# Tuning a minibinder against an AraC family ligand binding domain

The starting design is a 90-residue minibinder that lays its third strand alongside a strand of the target, an AraC family ligand binding domain-containing protein from Bacillota. All structures and binding outcomes here are computed, not measured.

Target sequence: MEDAYVLQLRNRNFSDFYLCFCGYAKCEPLHNFGPAVRPNYLIHLILEGKGKYIVDNNRYELEAGQGFLIEPEIQTFYEADKENPWTYLWIGFAGTRAKEYLEEIGLGNGRKTFCCSHLPELKLMLVNILKRNTYSLENEFLRQSFLYSLVP

Starting binder: SREVEQVKRKVRELVLEELRMGEGREDYKLVDVKVVPIRGGFRIKVTFETKDGNLLIFIPRIYNLNPIRAAEEFFELLYDYLKLLKEGAQ

Backbone model:
Amino acid sequence: MEDAYVLQLRNRNFSDFYLCFCGYAKCEPLHNFGPAVRPNYLIHLILEGKGKYIVDNNRYELEAGQGFLIEPEIQTFYEADKENPWTYLWIGFAGTRAKEYLEEIGLGNGRKTFCCSHLPELKLMLVNILKRNTYSLENEFLRQSFLYSLVP
Amino acid sequence: SREVEQVKRKVRELVLEELRMGEGREDYKLVDVKVVPIRGGFRIKVTFETKDGNLLIFIPRIYNLNPIRAAEEFFELLYDYLKLLKEGAQ
Repeated sequence: MEDAYVLQLRNRNFSDFYLCFCGYAKCEPLHNFGPAVRPNYLIHLILEGKGKYIVDNNRYELEAGQGFLIEPEIQTFYEADKENPWTYLWIGFAGTRAKEYLEEIGLGNGRKTFCCSHLPELKLMLVNILKRNTYSLENEFLRQSFLYSLVP
Repeated sequence: SREVEQVKRKVRELVLEELRMGEGREDYKLVDVKVVPIRGGFRIKVTFETKDGNLLIFIPRIYNLNPIRAAEEFFELLYDYLKLLKEGAQ
């Protein structure tokens, strides 16, 4: 079980690449999800602690400063560490070009994990997204900017 | 259970009073309260809907077996969160 703050977005004007939901969670020891299949792309960014991620029969041991990708219709499992459970951000997104954009930056197909050196900046952006939780063109552009910042 | 319903009722009472009396009450609508017992207390999930139909979900664990005190502790955490969100809504 996790303590969580979540924003879930209503329909958007974008069809090619858009934020669906995001959140921040501090996990209990051994908090897990799956095995399960998800309809969206998701990226988890690990802020503190550690855990494991299983996809395509591969096991990844992950820690703060790393992230992992969940792709639609692919079965995954993840679990927080017993002694040092992770705290993470998660970002759910979709769109007709989402796969293409991920592939252009080397994610998907075979690569499901990555390192991220600007996590403090991404955390601040996510907090701002949680605060700006209504519709406006400005908020839509801020959400798009956040999406494009996930993988520099 | 009886304790779960007590938590749920008290949380709803506190939240609805805040939305009625507090700043920004017209910006958010309470759409759901769920309570699940956990070891040593309760997990409480509250869902708000914005005027635009987005959902805000807040799910803390409260380690207090007394239903009324658990609901009050939850509300104190929620109040701080709602205050933070209102400051950023401008």

Binder Leu55, Ile57 and Ile59 pair through backbone hydrogen bonds with target Gln8, Val6 and Ala4. At one end, binder Asp52 and Asn54 reach the target's Asn133–Tyr135 loop; at the other, binder Arg61 forms a salt bridge with target Asp3. The binder's second helix rests against target Tyr5 and Lys131.

Each round makes substitutions in the baseline, the best binder up to that point.

## The paired strand and nearby loops

Round 1. What follows from Leu56 to Gln and Ile59 to Val in the third strand, with Gly88 to Pro in the tail?

Result: Predicted binding is improved, and this becomes the baseline. Position 56 trades packing against target Leu7 and Asn133 for a hydrogen bond to the target's Leu130 backbone. Val59 keeps the strand pairing, and binder Glu87 gains a salt bridge to target Lys131. Proline may stiffen the tail, but no substitution is tested alone.

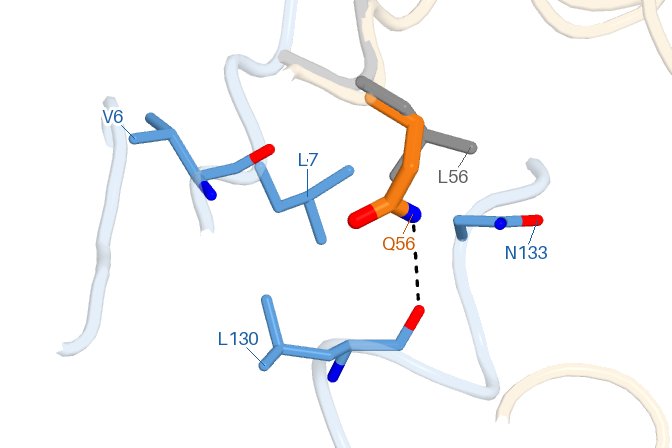
Leu56 to Gln near target Leu7, Leu130 and Asn133, with the old side chain gray, the new one orange and target residues blue. Here and below, any dashes link polar atoms that lie close in one sampled model; the discussion ignores those that don't recur across predictions.

Round 2. How do Leu55 to Phe in the strand and Tyr81 to Trp in the helix fare?

Result: The pair is expected to hurt badly. Phe55 keeps its backbone pairing but loses leucine's packing against target Gln8. Trp81 still meets target Tyr5, while binder Glu87 loses its salt bridge. The larger rings may fit poorly.

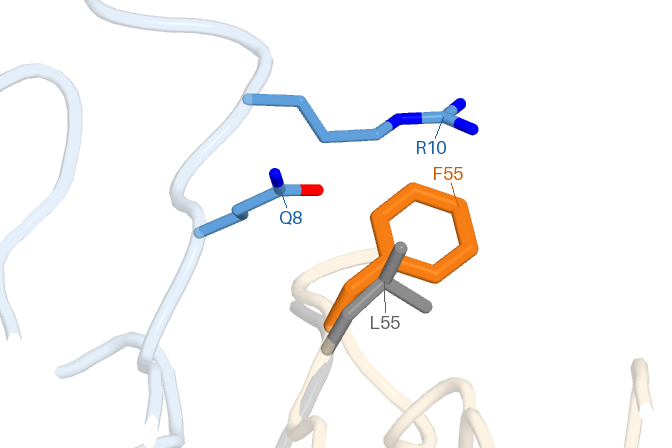
Leu55 to Phe beside target Gln8 and Arg10.

Round 3. What about Arg43 to Glu in the second strand, with Asp52 to Tyr and Glu87 to Asp in loops?

Result: These are predicted to impair binding severely, leaving no reliable placement for the binder. In the baseline, Arg43 touches target Met1, Asp52 hydrogen-bonds to the target's Tyr135 backbone, and Glu87 pairs with target Lys131. Reversed charge, added bulk or shorter reach could each contribute.

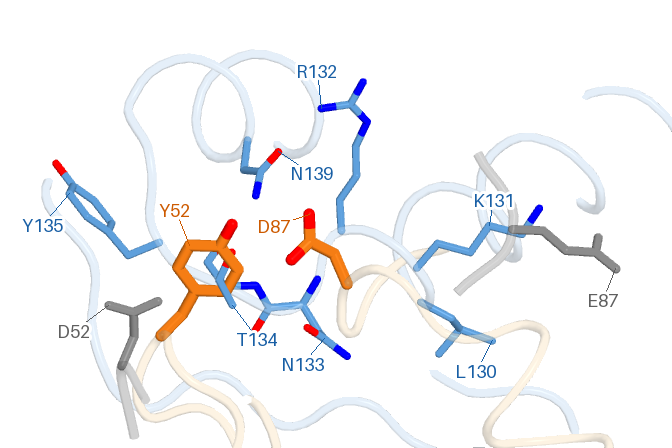
Asp52 to Tyr and Glu87 to Asp, laid onto the earlier design's pose near target Lys131, Thr134 and Tyr135.

Round 4. What happens with Ile57 to Gln and Arg61 to Lys, both in the strand?

Result: Predicted binding is greatly reduced, and the complex cannot be modelled with confidence. Glutamine puts a polar group where isoleucine covers target Val6. Lysine keeps the charge but lacks the broad, hydrogen-bonding tip of Arg61, which reaches the target's Lys26 backbone.

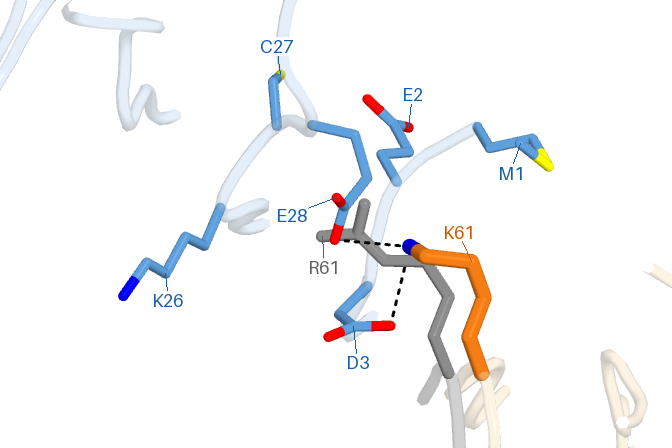
Arg61 to Lys near target Asp3, Lys26 and Glu28.

Round 5. And Asn54 to Thr with Leu55 to Ile, at the strand's start?

Result: The combination is predicted to be very damaging, with no dependable bound arrangement. Asn54 links the backbones of target Arg10 and Asn133, a span threonine may be too short to cover. Isoleucine also reshapes the side chain beside target Gln8.

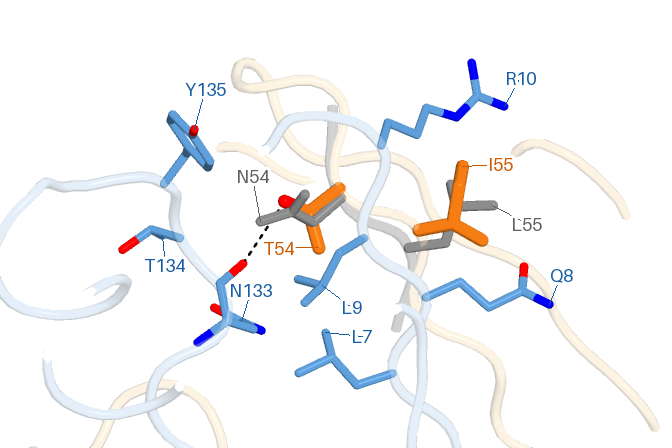
Asn54 to Thr and Leu55 to Ile near target Gln8, Arg10 and Asn133.

## Side chains along the third strand

Round 6. What comes of Gln56 to Met and Arg61 to Phe in the strand?

Result: Predicted binding falls sharply. Met56 touches target Asn133 but gives up the hydrogen bond to target Leu130. Phe61 still lies against target Glu2 and Glu28, yet loses the bonds to target Asp3 and Lys26. An uncharged ring probably suits this acidic patch poorly.

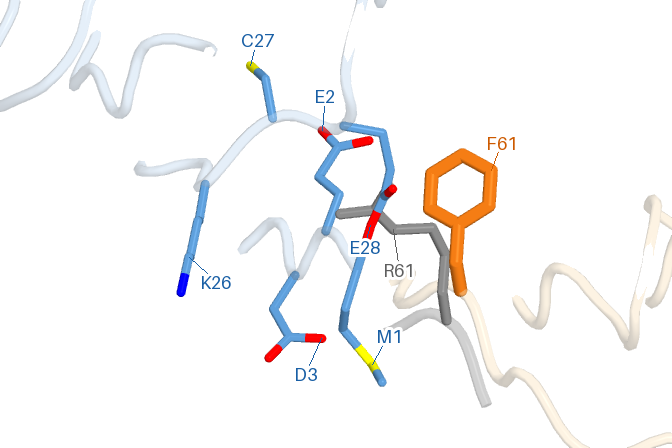
Arg61 to Phe near target Glu2, Asp3 and Glu28.

Round 7. How does the strand's start respond to Gly53 to Asp and Leu55 to His?

Result: These are expected to hurt. Asp53, like glycine, only grazes target Arg10, forming no salt bridge. His55 keeps the backbone pairing but, like phenylalanine, loses the packing against target Gln8, suggesting that leucine's shape fits better.

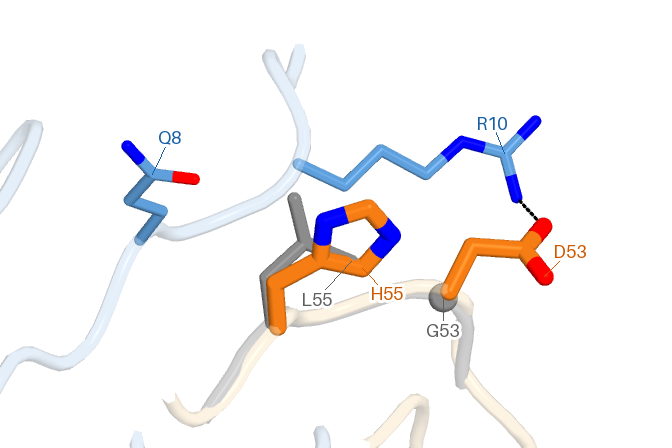
Leu55 to His and Gly53 to Asp beside target Gln8 and Arg10.

Round 8. What of Asp52 to Ile in the loop, Leu55 to Gln in the strand and Ala89 to Trp in the tail?

Result: Together they are predicted to be highly damaging, and the binder's position becomes uncertain. Isoleucine cannot supply aspartate's hydrogen bond to target Tyr135, glutamine replaces a nonpolar contact with target Gln8, and tryptophan may crowd alanine's spot against target Arg132.

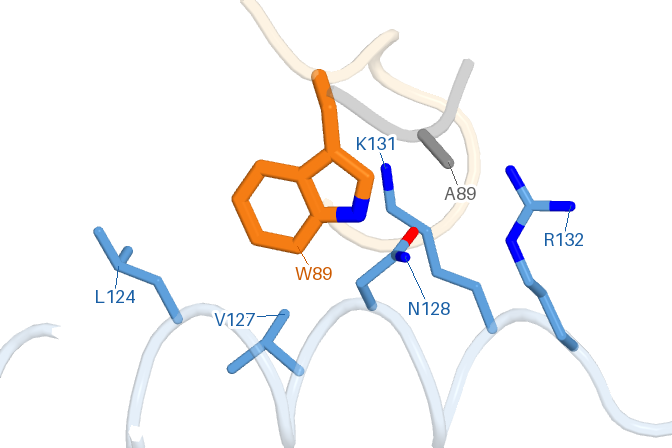
Ala89 to Trp near target Asn128, Lys131 and Arg132.

Round 9. Where do Gln56 to Leu and Pro60 to Asn, both in the strand, lead?

Result: They are predicted to improve binding and are carried forward. Leu56 gives up the hydrogen bond and again nestles against target Leu7 and Asn133. Asn60 contacts target Asp3, which proline only brushes, and removing proline may relax the strand. Glutamine at 56 may therefore not have driven the round 1 gain.

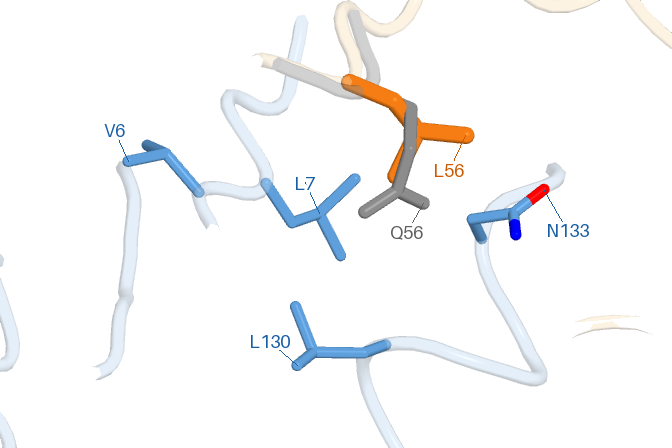
Gln56 to Leu near target Leu7, Leu130 and Asn133.

Round 10. What do Ile57 to Leu and Asn60 to Asp do in the same strand?

Result: Predicted binding is much reduced. Leu57 retains both pairing and packing with target Val6, while Asp60 brings a negative charge close to target Asp3. Repulsion is the likelier cause, though leucine's weaker preference for strands could contribute.

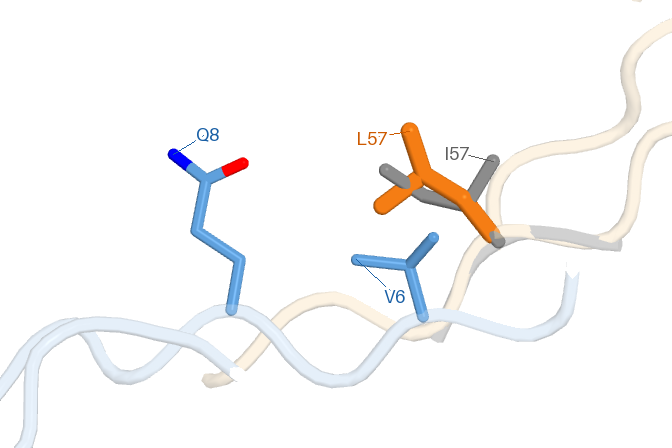
Ile57 to Leu beside target Val6 and Gln8.

## Neighbouring strands, helix and tail

Round 11. How do Tyr28 to Arg in the first strand, Gly53 to Trp in the third and Pro88 to Gln in the tail fare?

Result: The set is predicted to impair binding. Arg28 loses tyrosine's hydrogen bond to target Asn133, and Gln88 loses proline's backbone bond to target Lys131. Trp53 hardly reaches target Arg10, apparently offering little in return.

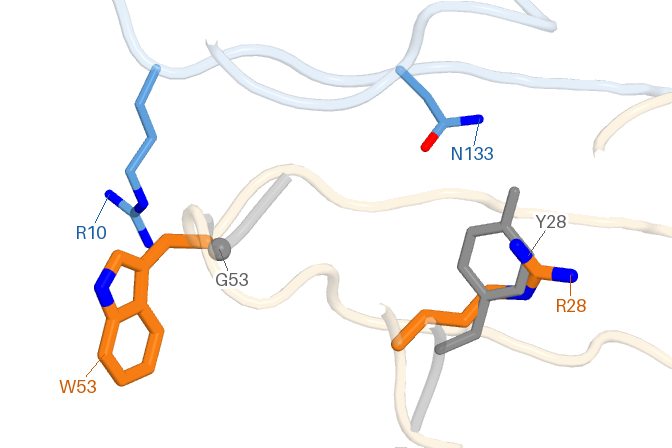
Gly53 to Trp and Tyr28 to Arg near target Arg10 and Asn133.

Round 12. What about Asn54 to Arg in the strand, with Tyr81 to Trp and Leu84 to Phe in the helix?

Result: These are expected to hurt greatly, and no trustworthy complex emerges. Arginine may be too long for asparagine's place between target Arg10 and Asn133. The helix substitutions add bulk against target Tyr5 and Lys131, so the cause remains unresolved.

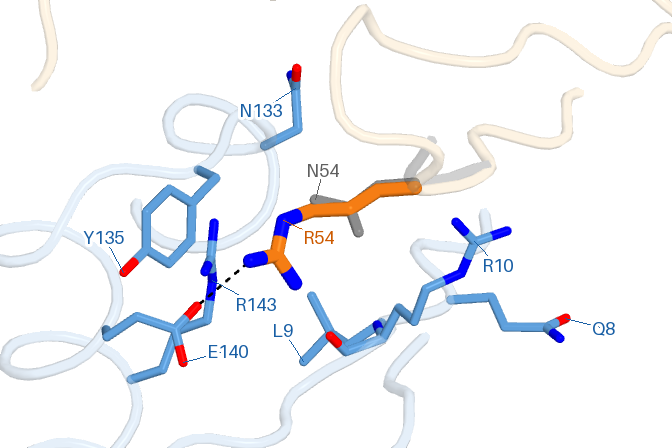
Asn54 to Arg near target Arg10, Asn133 and Arg143.

Round 13. What follows from Val59 to Ile in the strand and Pro67 to Ala in the helix?

Result: Predicted binding is essentially unchanged, and the baseline stays. Ile59 keeps its pairing with target Ala4 and adds packing there, to no evident benefit. Neither residue at 67 makes lasting contact with the target.

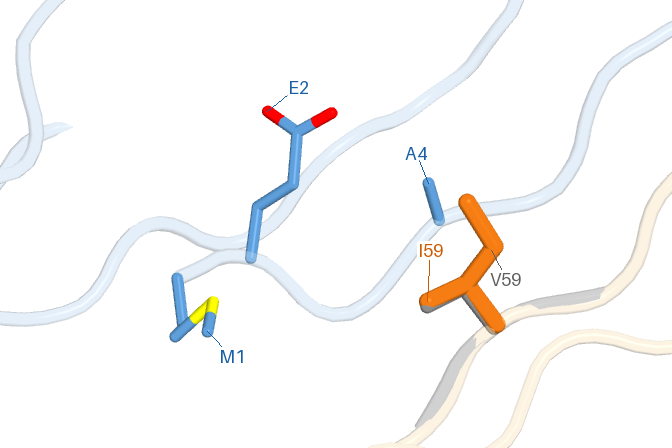
Val59 to Ile near target Met1, Glu2 and Ala4.

Round 14. What happens with Thr50 to Gly and Phe58 to Tyr in the strands, plus Ala89 to Gln in the tail?

Result: A large loss of binding is predicted. Gly50 gives up threonine's packing against target Asn133 and Thr134, Tyr58 only skims target Tyr5, and Gln89 loses alanine's contact with target Asn128 and Arg132. Binder Glu87's salt bridge also goes. The interface seems to loosen in several places.

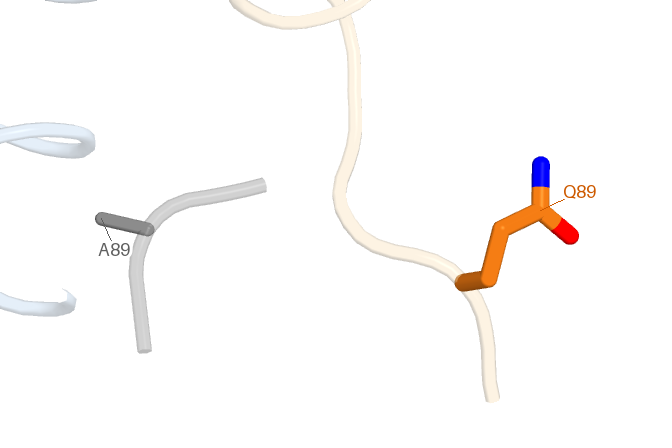
Ala89 to Gln, with the old binder laid onto the new pose and no target residue close enough to draw.

Round 15. And Asn60 to Arg in the strand with Leu84 to Phe in the helix?

Result: The pair is predicted to be advantageous and becomes the baseline. Arg60 adds a salt bridge to target Asp3, while Phe84 extends leucine's contact with target Lys131 to Val127. These gains may outweigh the loss of binder Glu87's salt bridge. Phe84 also appears in round 12, hinting that the trouble there lay elsewhere.

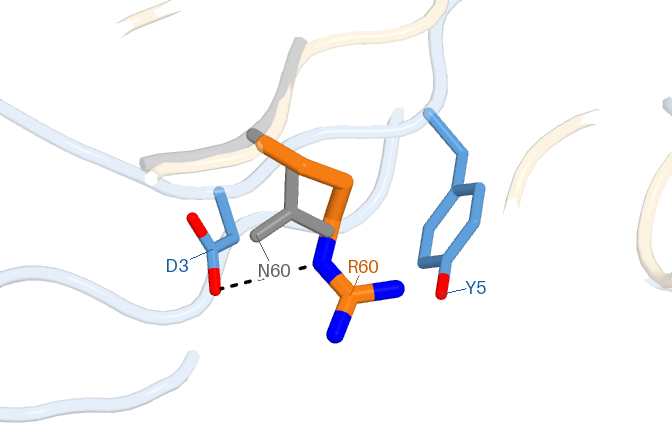
Asn60 to Arg beside target Asp3 and Tyr5.

## The whole interface

The best design overall comes from round 15. It differs from the start at Val59, Arg60, Phe84 and Pro88, and is predicted to bind far better, with a confidently modelled interface.

Final binder: SREVEQVKRKVRELVLEELRMGEGREDYKLVDVKVVPIRGGFRIKVTFETKDGNLLIFVRRIYNLNPIRAAEEFFELLYDYLKFLKEPAQ

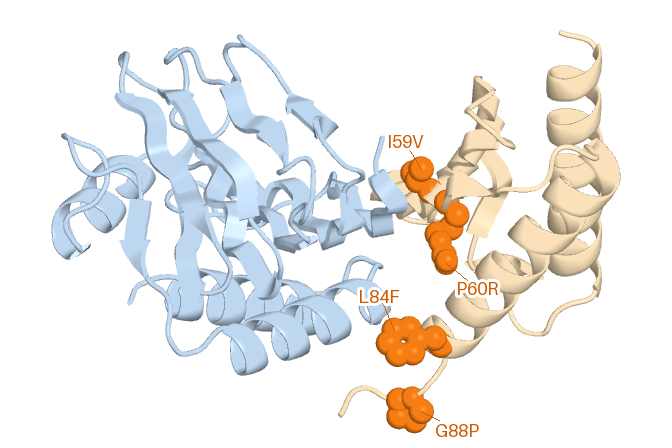
The final complex, with the target pale blue, the binder pale orange and side chains that differ from the start as orange spheres.

Because substitutions come in groups, preferences at single positions are inferences. The predictions favor a binder strand paired with target Ala4, Val6 and Gln8, carrying nonpolar side chains: Leu55, Leu56, Ile57, Phe58, and valine or isoleucine at 59. They favor binder arginines at 60 and 61 facing target Asp3 and Glu28, and compact polar residues, Thr50, Asp52 and Asn54, against the target's Asn133–Tyr135 loop, supported by binder Tyr28. In the binder's helix and tail, they favor Tyr81 against target Tyr5, Phe84 and Pro88 by target Lys131, and a small Ala89.

The modelled outcomes argue against negative charge near target Asp3, rings or polar groups at binder position 55, tryptophan at 81, and replacing the hydrogen-bonding side chains at 52, 54 and 61.